Client: What surface does this antibody Fv cover on its target, the DUF4160 domain-containing protein from Hyphomicrobiales?

The target: MPTIFEWKGWKFLFFSLDRGEPPHVHVRKDRKELKLWLDPVRVAYNRRVPDHEVNAIVDVVNEHQKEFVDAWNRYFG

The starting design: VH: QVQLVQSGAEVKKPGSSVKVSCKASGYNFDRSYFSWVRQAPGQGLEWIGGIRAGSDVTNYNAKFQGRVTITVDKSTTTAYMELSSLRSEDTAVYFCARADPDTPGKPFDVWGQGTTVTVSS VL: DIQMTQSPSSLSASVGDRVTITCKASQSVLEELAWYQQKPGKAPKFLIYAADILGSGVPDRFSGSGSGTDFTLTISSLQPEDFATYFCQQSDKLPLTFGQGTKLEIK

This is the structural model for those sequences.
Amino acid sequence: MPTIFEWKGWKFLFFSLDRGEPPHVHVRKDRKELKLWLDPVRVAYNRRVPDHEVNAIVDVVNEHQKEFVDAWNRYFG
Amino acid sequence: QVQLVQSGAEVKKPGSSVKVSCKASGYNFDRSYFSWVRQAPGQGLEWIGGIRAGSDVTNYNAKFQGRVTITVDKSTTTAYMELSSLRSEDTAVYFCARADPDTPGKPFDVWGQGTTVTVSS
Amino acid sequence: DIQMTQSPSSLSASVGDRVTITCKASQSVLEELAWYQQKPGKAPKFLIYAADILGSGVPDRFSGSGSGTDFTLTISSLQPEDFATYFCQQSDKLPLTFGQGTKLEIK
Repeated sequence: MPTIFEWKGWKFLFFSLDRGEPPHVHVRKDRKELKLWLDPVRVAYNRRVPDHEVNAIVDVVNEHQKEFVDAWNRYFG
Repeated sequence: QVQLVQSGAEVKKPGSSVKVSCKASGYNFDRSYFSWVRQAPGQGLEWIGGIRAGSDVTNYNAKFQGRVTITVDKSTTTAYMELSSLRSEDTAVYFCARADPDTPGKPFDVWGQGTTVTVSS
Repeated sequence: DIQMTQSPSSLSASVGDRVTITCKASQSVLEELAWYQQKPGKAPKFLIYAADILGSGVPDRFSGSGSGTDFTLTISSLQPEDFATYFCQQSDKLPLTFGQGTKLEIK
């Protein structure tokens, strides 16, 4: 499971078992997790992430969307 | 409700093949990840491999690569596992299990009843 | 492959006891750890995912903890129906791997 990006203590990563799903990223810090689809960017699920952190993370993912999709295709492609 | 019903017990000779079926009932077959896990008598659990039903993407445990084929039939909502070149150490109960793709950690939350495969001469 | 090692391999305990089972991963699996209960002749039953989240309908005497390589399953007050074998399983990396199991016997 590679960490593809880090931001303010949040780790952005892929899970190997997720091969065959549409491109997405898991964003984790402590026991908090957000799963985000990448095309288009939207929240798939939220575990313990408060709304203000969700909004900030979505902004980061939108900013890096192409980079994350390219990383997905490289890792699972 | 999601339910997994497996085919019946098999007795096989060494060198032959076995194909076990796992009929899924309930909504979301295409979104599910189906895995096969076996348990030899008095032993623990061993993951064989799995398939994402919607995309047909497979993952295999390297220990079984080349001997196992996992498939799905979407029209009958059935997953299959075929294990070839059977040996006596392949004697086990074979379980199918389902993981919800939207649950973190992807637990196997639904299991089939198991299919006993006995390999003996 | 990530090796999952459970301790102890077996234990005997009395109804009402607090029981702790440990699971150690050979490398970090983050929080991607599940616990299962299996009774003889039956399929495994899911208990806990993401290291510490109880499955629906699982009694609250069961709890999980840990992160990285070291994980525990705790039964706070053992009941007669808890006699079973318990397995941990990591889902962080392929192949998916299980611990060897811990057989819990009622004394």

Consultant: It covers a short helix, the loop after it, and neighboring strands and loops rich in arginine. Structures and effects alike are computed, not measured, with each effect resting on how a prediction model rates the interface. Binder residues carry HC or LC for heavy or light chain, and the rest are the target's. Numbering is sequential along each chain.

Client: The first step is LC Leu94Ile, in CDR-L3. What happens?

Consultant: The swap is predicted to be harmless, and the start remains the running best. Leucine rests against Ser16, while isoleucine also reaches Leu17 without evident benefit.

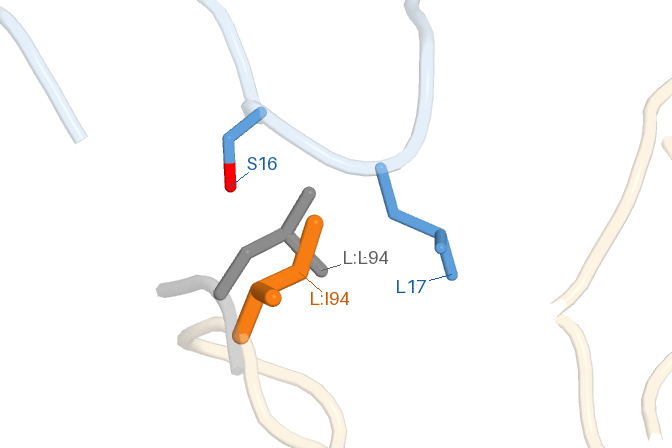
LC Leu94Ile beside Ser16 and Leu17, with the old side chain gray, the new one orange and target residues blue. In every panel, a dashed line is a polar contact in that particular model; the discussion ignores those that don't recur across predictions.

Client: And LC Ala50Glu, in CDR-L2?

Consultant: That is a predicted loss. Alanine only grazes Arg31 and Arg47, and with glutamate the model cannot place the binder reliably. An acid might seem suited to those arginines, so the contacts leave this unexplained.

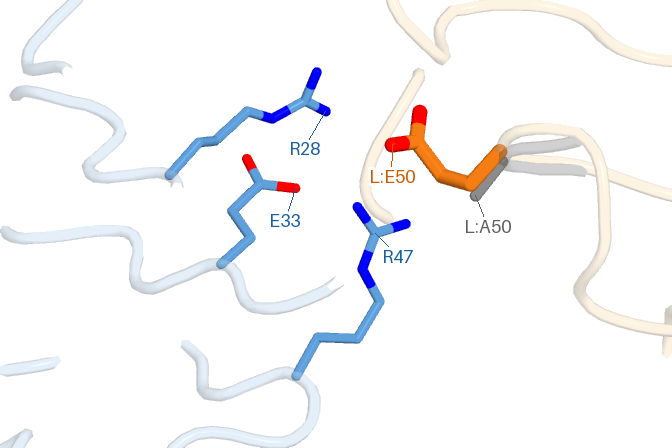
LC Ala50Glu laid onto the earlier design's pose, near target Arg28, Glu33 and Arg47.

Client: What about LC Ala50Tyr with LC Leu30Trp, in CDR-L1?

Consultant: The pair is computed to be neutral and is not kept. Tyrosine packs against and hydrogen bonds to Arg28 and Glu33, while LC position 30 trades Met1 for Lys11. Elsewhere, LC Asp92 bonds to the Met1 backbone and HC Arg52 leaves Gly20. There appears to be room for a large residue at LC position 50, at least in this pairing.

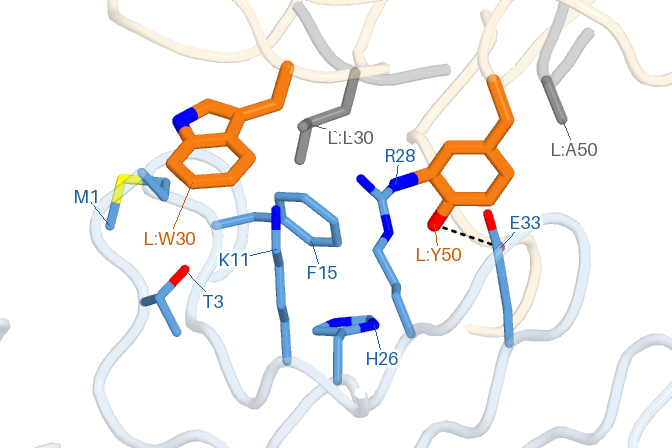
LC Ala50Tyr and LC Leu30Trp among target residues including Met1, Lys11, Arg28 and Glu33.

Client: How do HC Asp102Tyr, in CDR-H3, and LC Glu31Gln, in CDR-L1, fare together?

Consultant: This variant is less likely to bind, by the model. The aspartate lay loosely by Lys35, Trp37 and Tyr45, and the glutamate against Arg31. No dependable arrangement emerges afterward, and neither swap can be blamed alone.

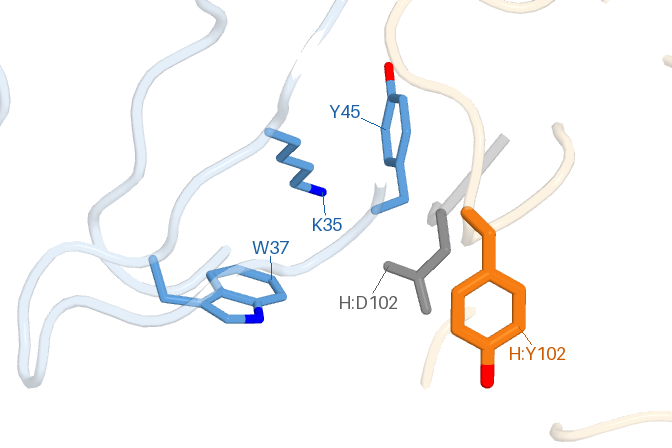
HC Asp102Tyr with target Lys35, Trp37 and Tyr45.

Client: What does HC Pro101Lys do in CDR-H3?

Consultant: It is computed to be unfavorable. The proline's backbone hydrogen bonds to Lys35, whereas the lysine variant's placement is uncertain. Proline may hold the loop in shape, and a positive charge near Lys35 may be unwelcome.

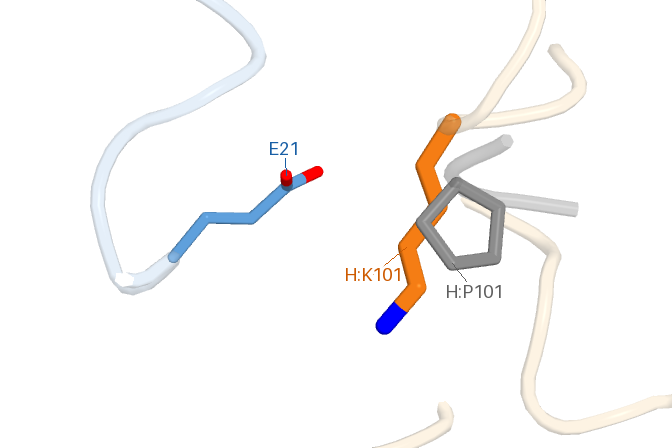
HC Pro101Lys with target Glu21.

Client: And LC Ala50Pro with LC Leu96Tyr, in CDR-L3?

Consultant: Together they are predicted to be harmful. Both original residues make only glancing contact, the leucine with Leu17, and the variant has no trustworthy pose. Proline could strain its loop or tyrosine could crowd its neighbors, but this step cannot separate them.

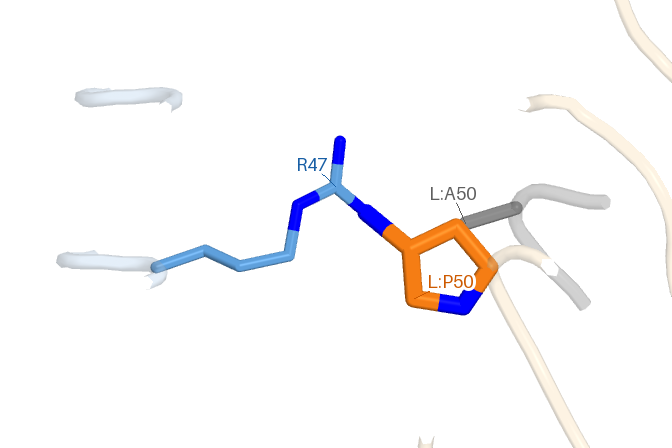
LC Ala50Pro with target Arg47.

Client: What comes of LC Glu32Asp, in CDR-L1?

Consultant: The modelled interface holds about level, so the running best is still the start. The shorter acid keeps the salt bridge to Arg28, meets Phe15 and avoids the like charge of Glu33. Changes elsewhere may cancel out: HC Arg52 gains a salt bridge to Asp18, for example, while LC Asp52 loses its bridge to Arg48.

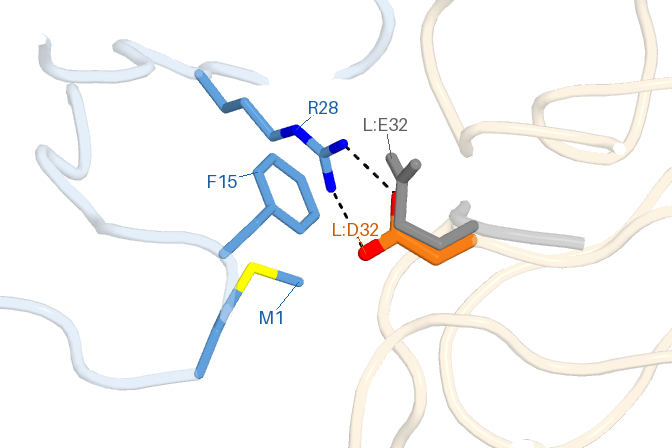
LC Glu32Asp with target Met1, Phe15 and Arg28.

Client: How about HC Asp102Leu with LC Ile53Glu, in CDR-L2?

Consultant: That is a predicted gain, and both enter the running best. Isoleucine simply leaned on Arg47, whereas glutamate forms salt bridges with Arg47 and Arg48, matching their charge. Leucine sits lightly by Trp37, Ala44 and Tyr45, a largely nonpolar patch. HC Thr58 and HC Asn59 also pick up hydrogen bonds to Arg19. This step alone cannot divide the credit.

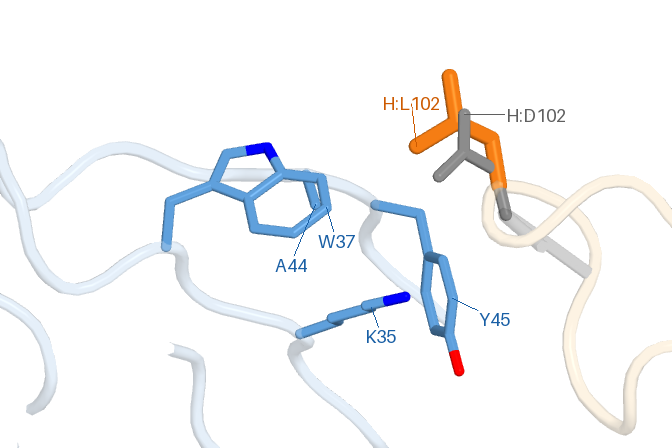
HC Asp102Leu with target Lys35, Trp37, Ala44 and Tyr45.

Client: What follows from HC Arg52Trp, in CDR-H2?

Consultant: The modelled interface improves, and the swap is carried forward. In the previous running best, arginine only lies against Gly20 and Glu21. Tryptophan keeps that packing, extends it to Leu17 and hydrogen bonds to the backbone of Leu17 and Arg19. Its rigid, flat ring probably suits the backbone exposed around the glycine.

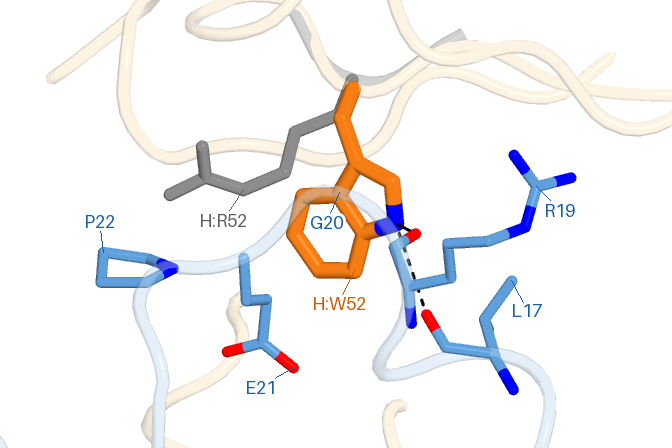
HC Arg52Trp with target Leu17, Arg19, Gly20, Glu21 and Pro22.

Client: And HC Leu102Asp, which restores the starting residue?

Consultant: It is computed to be unfavorable, so leucine stays. In the running best, leucine packs against Ala44, while aspartate merely brushes Trp37 and Tyr45. The backbone bond from LC Gly66 to Arg31 also goes. This isolates a contribution from leucine, plausibly through nonpolar packing.

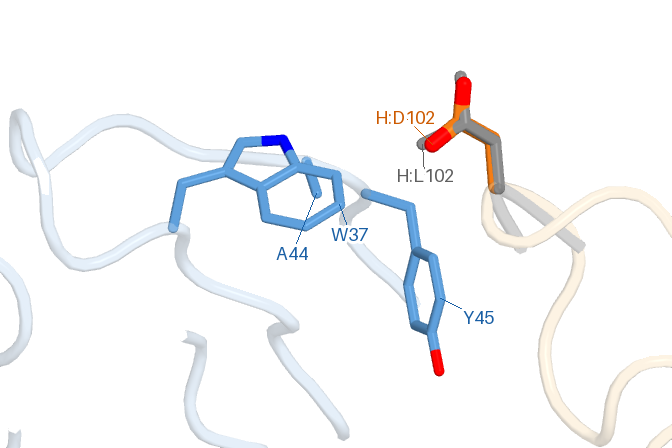
HC Leu102Asp with target Trp37, Ala44 and Tyr45.

Client: What about HC Ser55Tyr, in CDR-H2?

Consultant: It brings a large predicted loss. Serine sits against Gly20 and hydrogen bonds to its backbone. Tyrosine touches Gly20 and Pro22 but gives up that bond, and HC Pro101 comes off Glu21. A short hydroxyl side chain seems to fit where a long one overshoots.

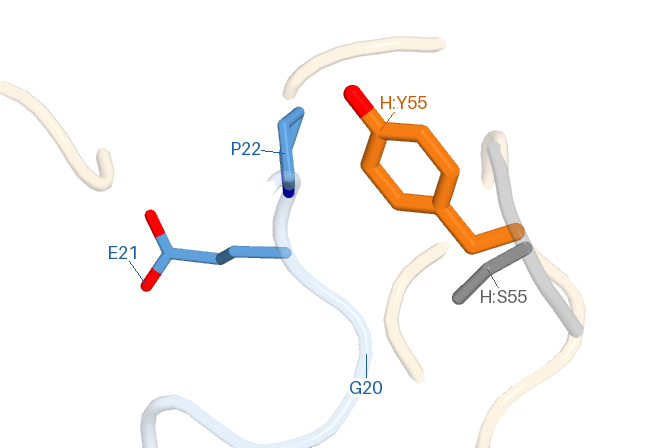
HC Ser55Tyr with target Gly20, Glu21 and Pro22.

Client: And HC Val57Lys, in the same loop?

Consultant: The modelled interface deteriorates. Valine nestles against Arg19 and Gly20. Lysine retains the Gly20 contact but brings its positive charge near Arg19, which probably repels it.

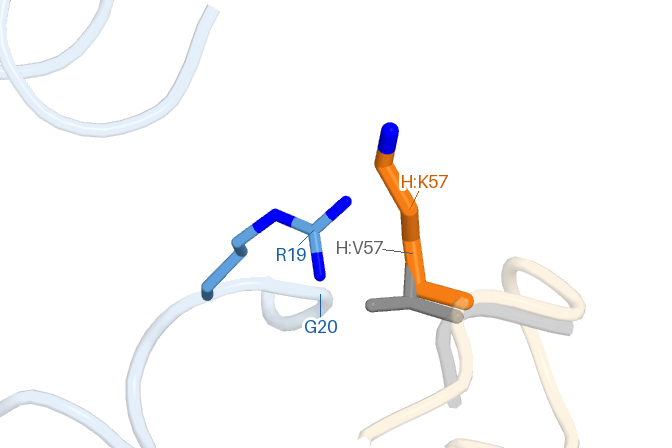
HC Val57Lys with target Arg19 and Gly20.

Client: How does HC Leu102Gly fare?

Consultant: That design is much less likely to bind, by the model. The packing against Ala44 disappears, leaving a faint touch on Tyr45. Glycine offers no side chain and may also loosen CDR-H3, which could explain why it costs more than aspartate.

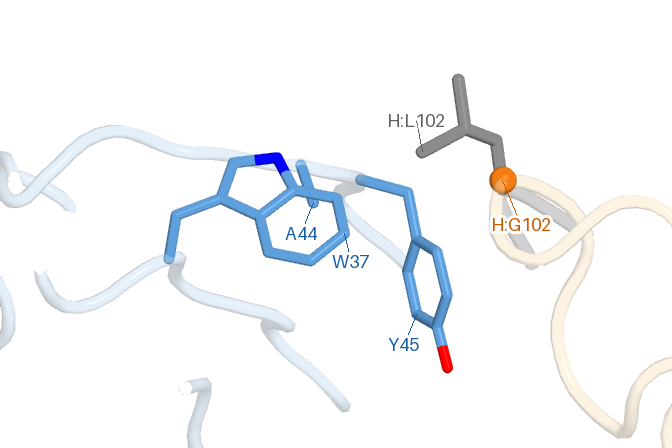
HC Leu102Gly with target Trp37, Ala44 and Tyr45.

Client: What of HC Asn59Asp, in CDR-H2, with HC Gly105Pro, in CDR-H3?

Consultant: The pair is predicted to be very harmful. Aspartate turns a marginal contact with Arg19 into a salt bridge, while proline loses glycine's light touch on Tyr45. Meanwhile HC Trp52 loses its bond to Arg19, HC Ser55 its packing on Gly20, and LC Asp52 its bridge to Arg47. Either swap could be responsible.

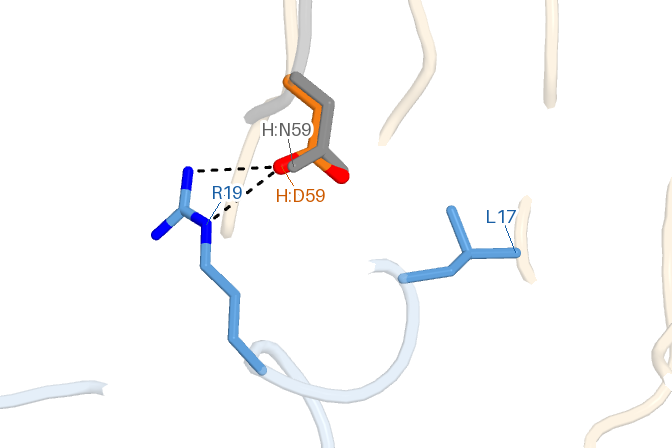
HC Asn59Asp with target Leu17 and Arg19.

Client: And HC Trp52Asn with HC Val57Ala?

Consultant: This step is a predicted loss, leaving the running best unchanged. Both smaller residues only skim the loop around Gly20, and tryptophan's hydrogen bonds to the target backbone vanish. Reduced coverage is the likely cause, though each swap's share is unknown.

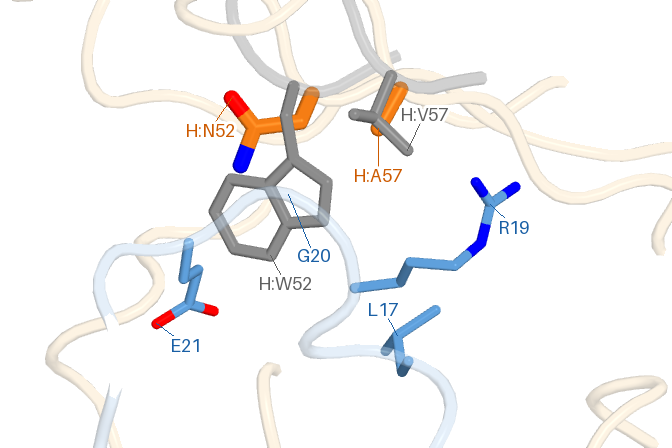
HC Trp52Asn and HC Val57Ala with target Leu17, Arg19, Gly20 and Glu21.

Client: What does LC Lys93Asp do in CDR-L3?

Consultant: It is predicted to be helpful and joins the running best. Lysine hardly reaches Met1 and Ser16, whereas aspartate hydrogen bonds to Ser16, and LC Leu30 gains contact with Arg28. The short acid probably makes a better partner for the serine hydroxyl.

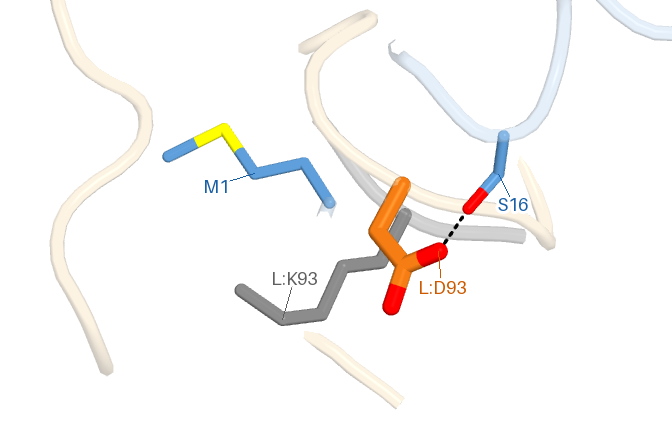
LC Lys93Asp with target Met1 and Ser16.

Client: Which design ranks highest overall?

Consultant: The one carrying HC Arg52Trp, HC Asp102Leu, LC Ile53Glu and LC Lys93Asp. It is far more likely to bind than the start, by the model, and its interface is predicted with confidence.

Its sequence: VH: QVQLVQSGAEVKKPGSSVKVSCKASGYNFDRSYFSWVRQAPGQGLEWIGGIWAGSDVTNYNAKFQGRVTITVDKSTTTAYMELSSLRSEDTAVYFCARADPLTPGKPFDVWGQGTTVTVSS VL: DIQMTQSPSSLSASVGDRVTITCKASQSVLEELAWYQQKPGKAPKFLIYAADELGSGVPDRFSGSGSGTDFTLTISSLQPEDFATYFCQQSDDLPLTFGQGTKLEIK

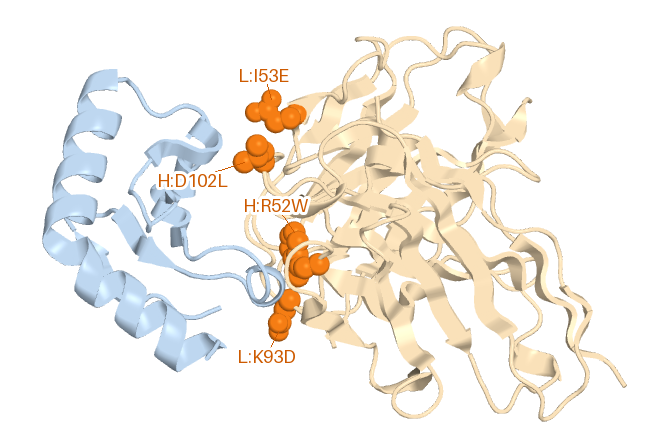
The whole final complex, with the target pale blue, the binder pale orange and side chains that differ from the start as orange spheres.

Client: So what does this target want from a binder?

Consultant: The predictions favor close coverage from Leu17 to Glu21: tryptophan at HC 52, a small hydrogen-bonding serine at HC 55 and nonpolar valine at HC 57, with HC Lys106 pairing with Asp18 and Glu21. Along the strands, they favor proline at HC 101 and leucine at HC 102, against Ala44. In the best light chain, acids at LC 52 and 53 face Arg47 and Arg48, although LC Glu53 is never assessed alone, and aspartate at LC 93 meets Ser16.

They disfavor lysine at HC 57 or 101, tyrosine at HC 55, and aspartate or glycine at HC 102. New loop prolines are suspect, though they appear only in paired swaps. Acids also need the right position, since glutamate at LC 50 is a predicted loss despite the arginines nearby.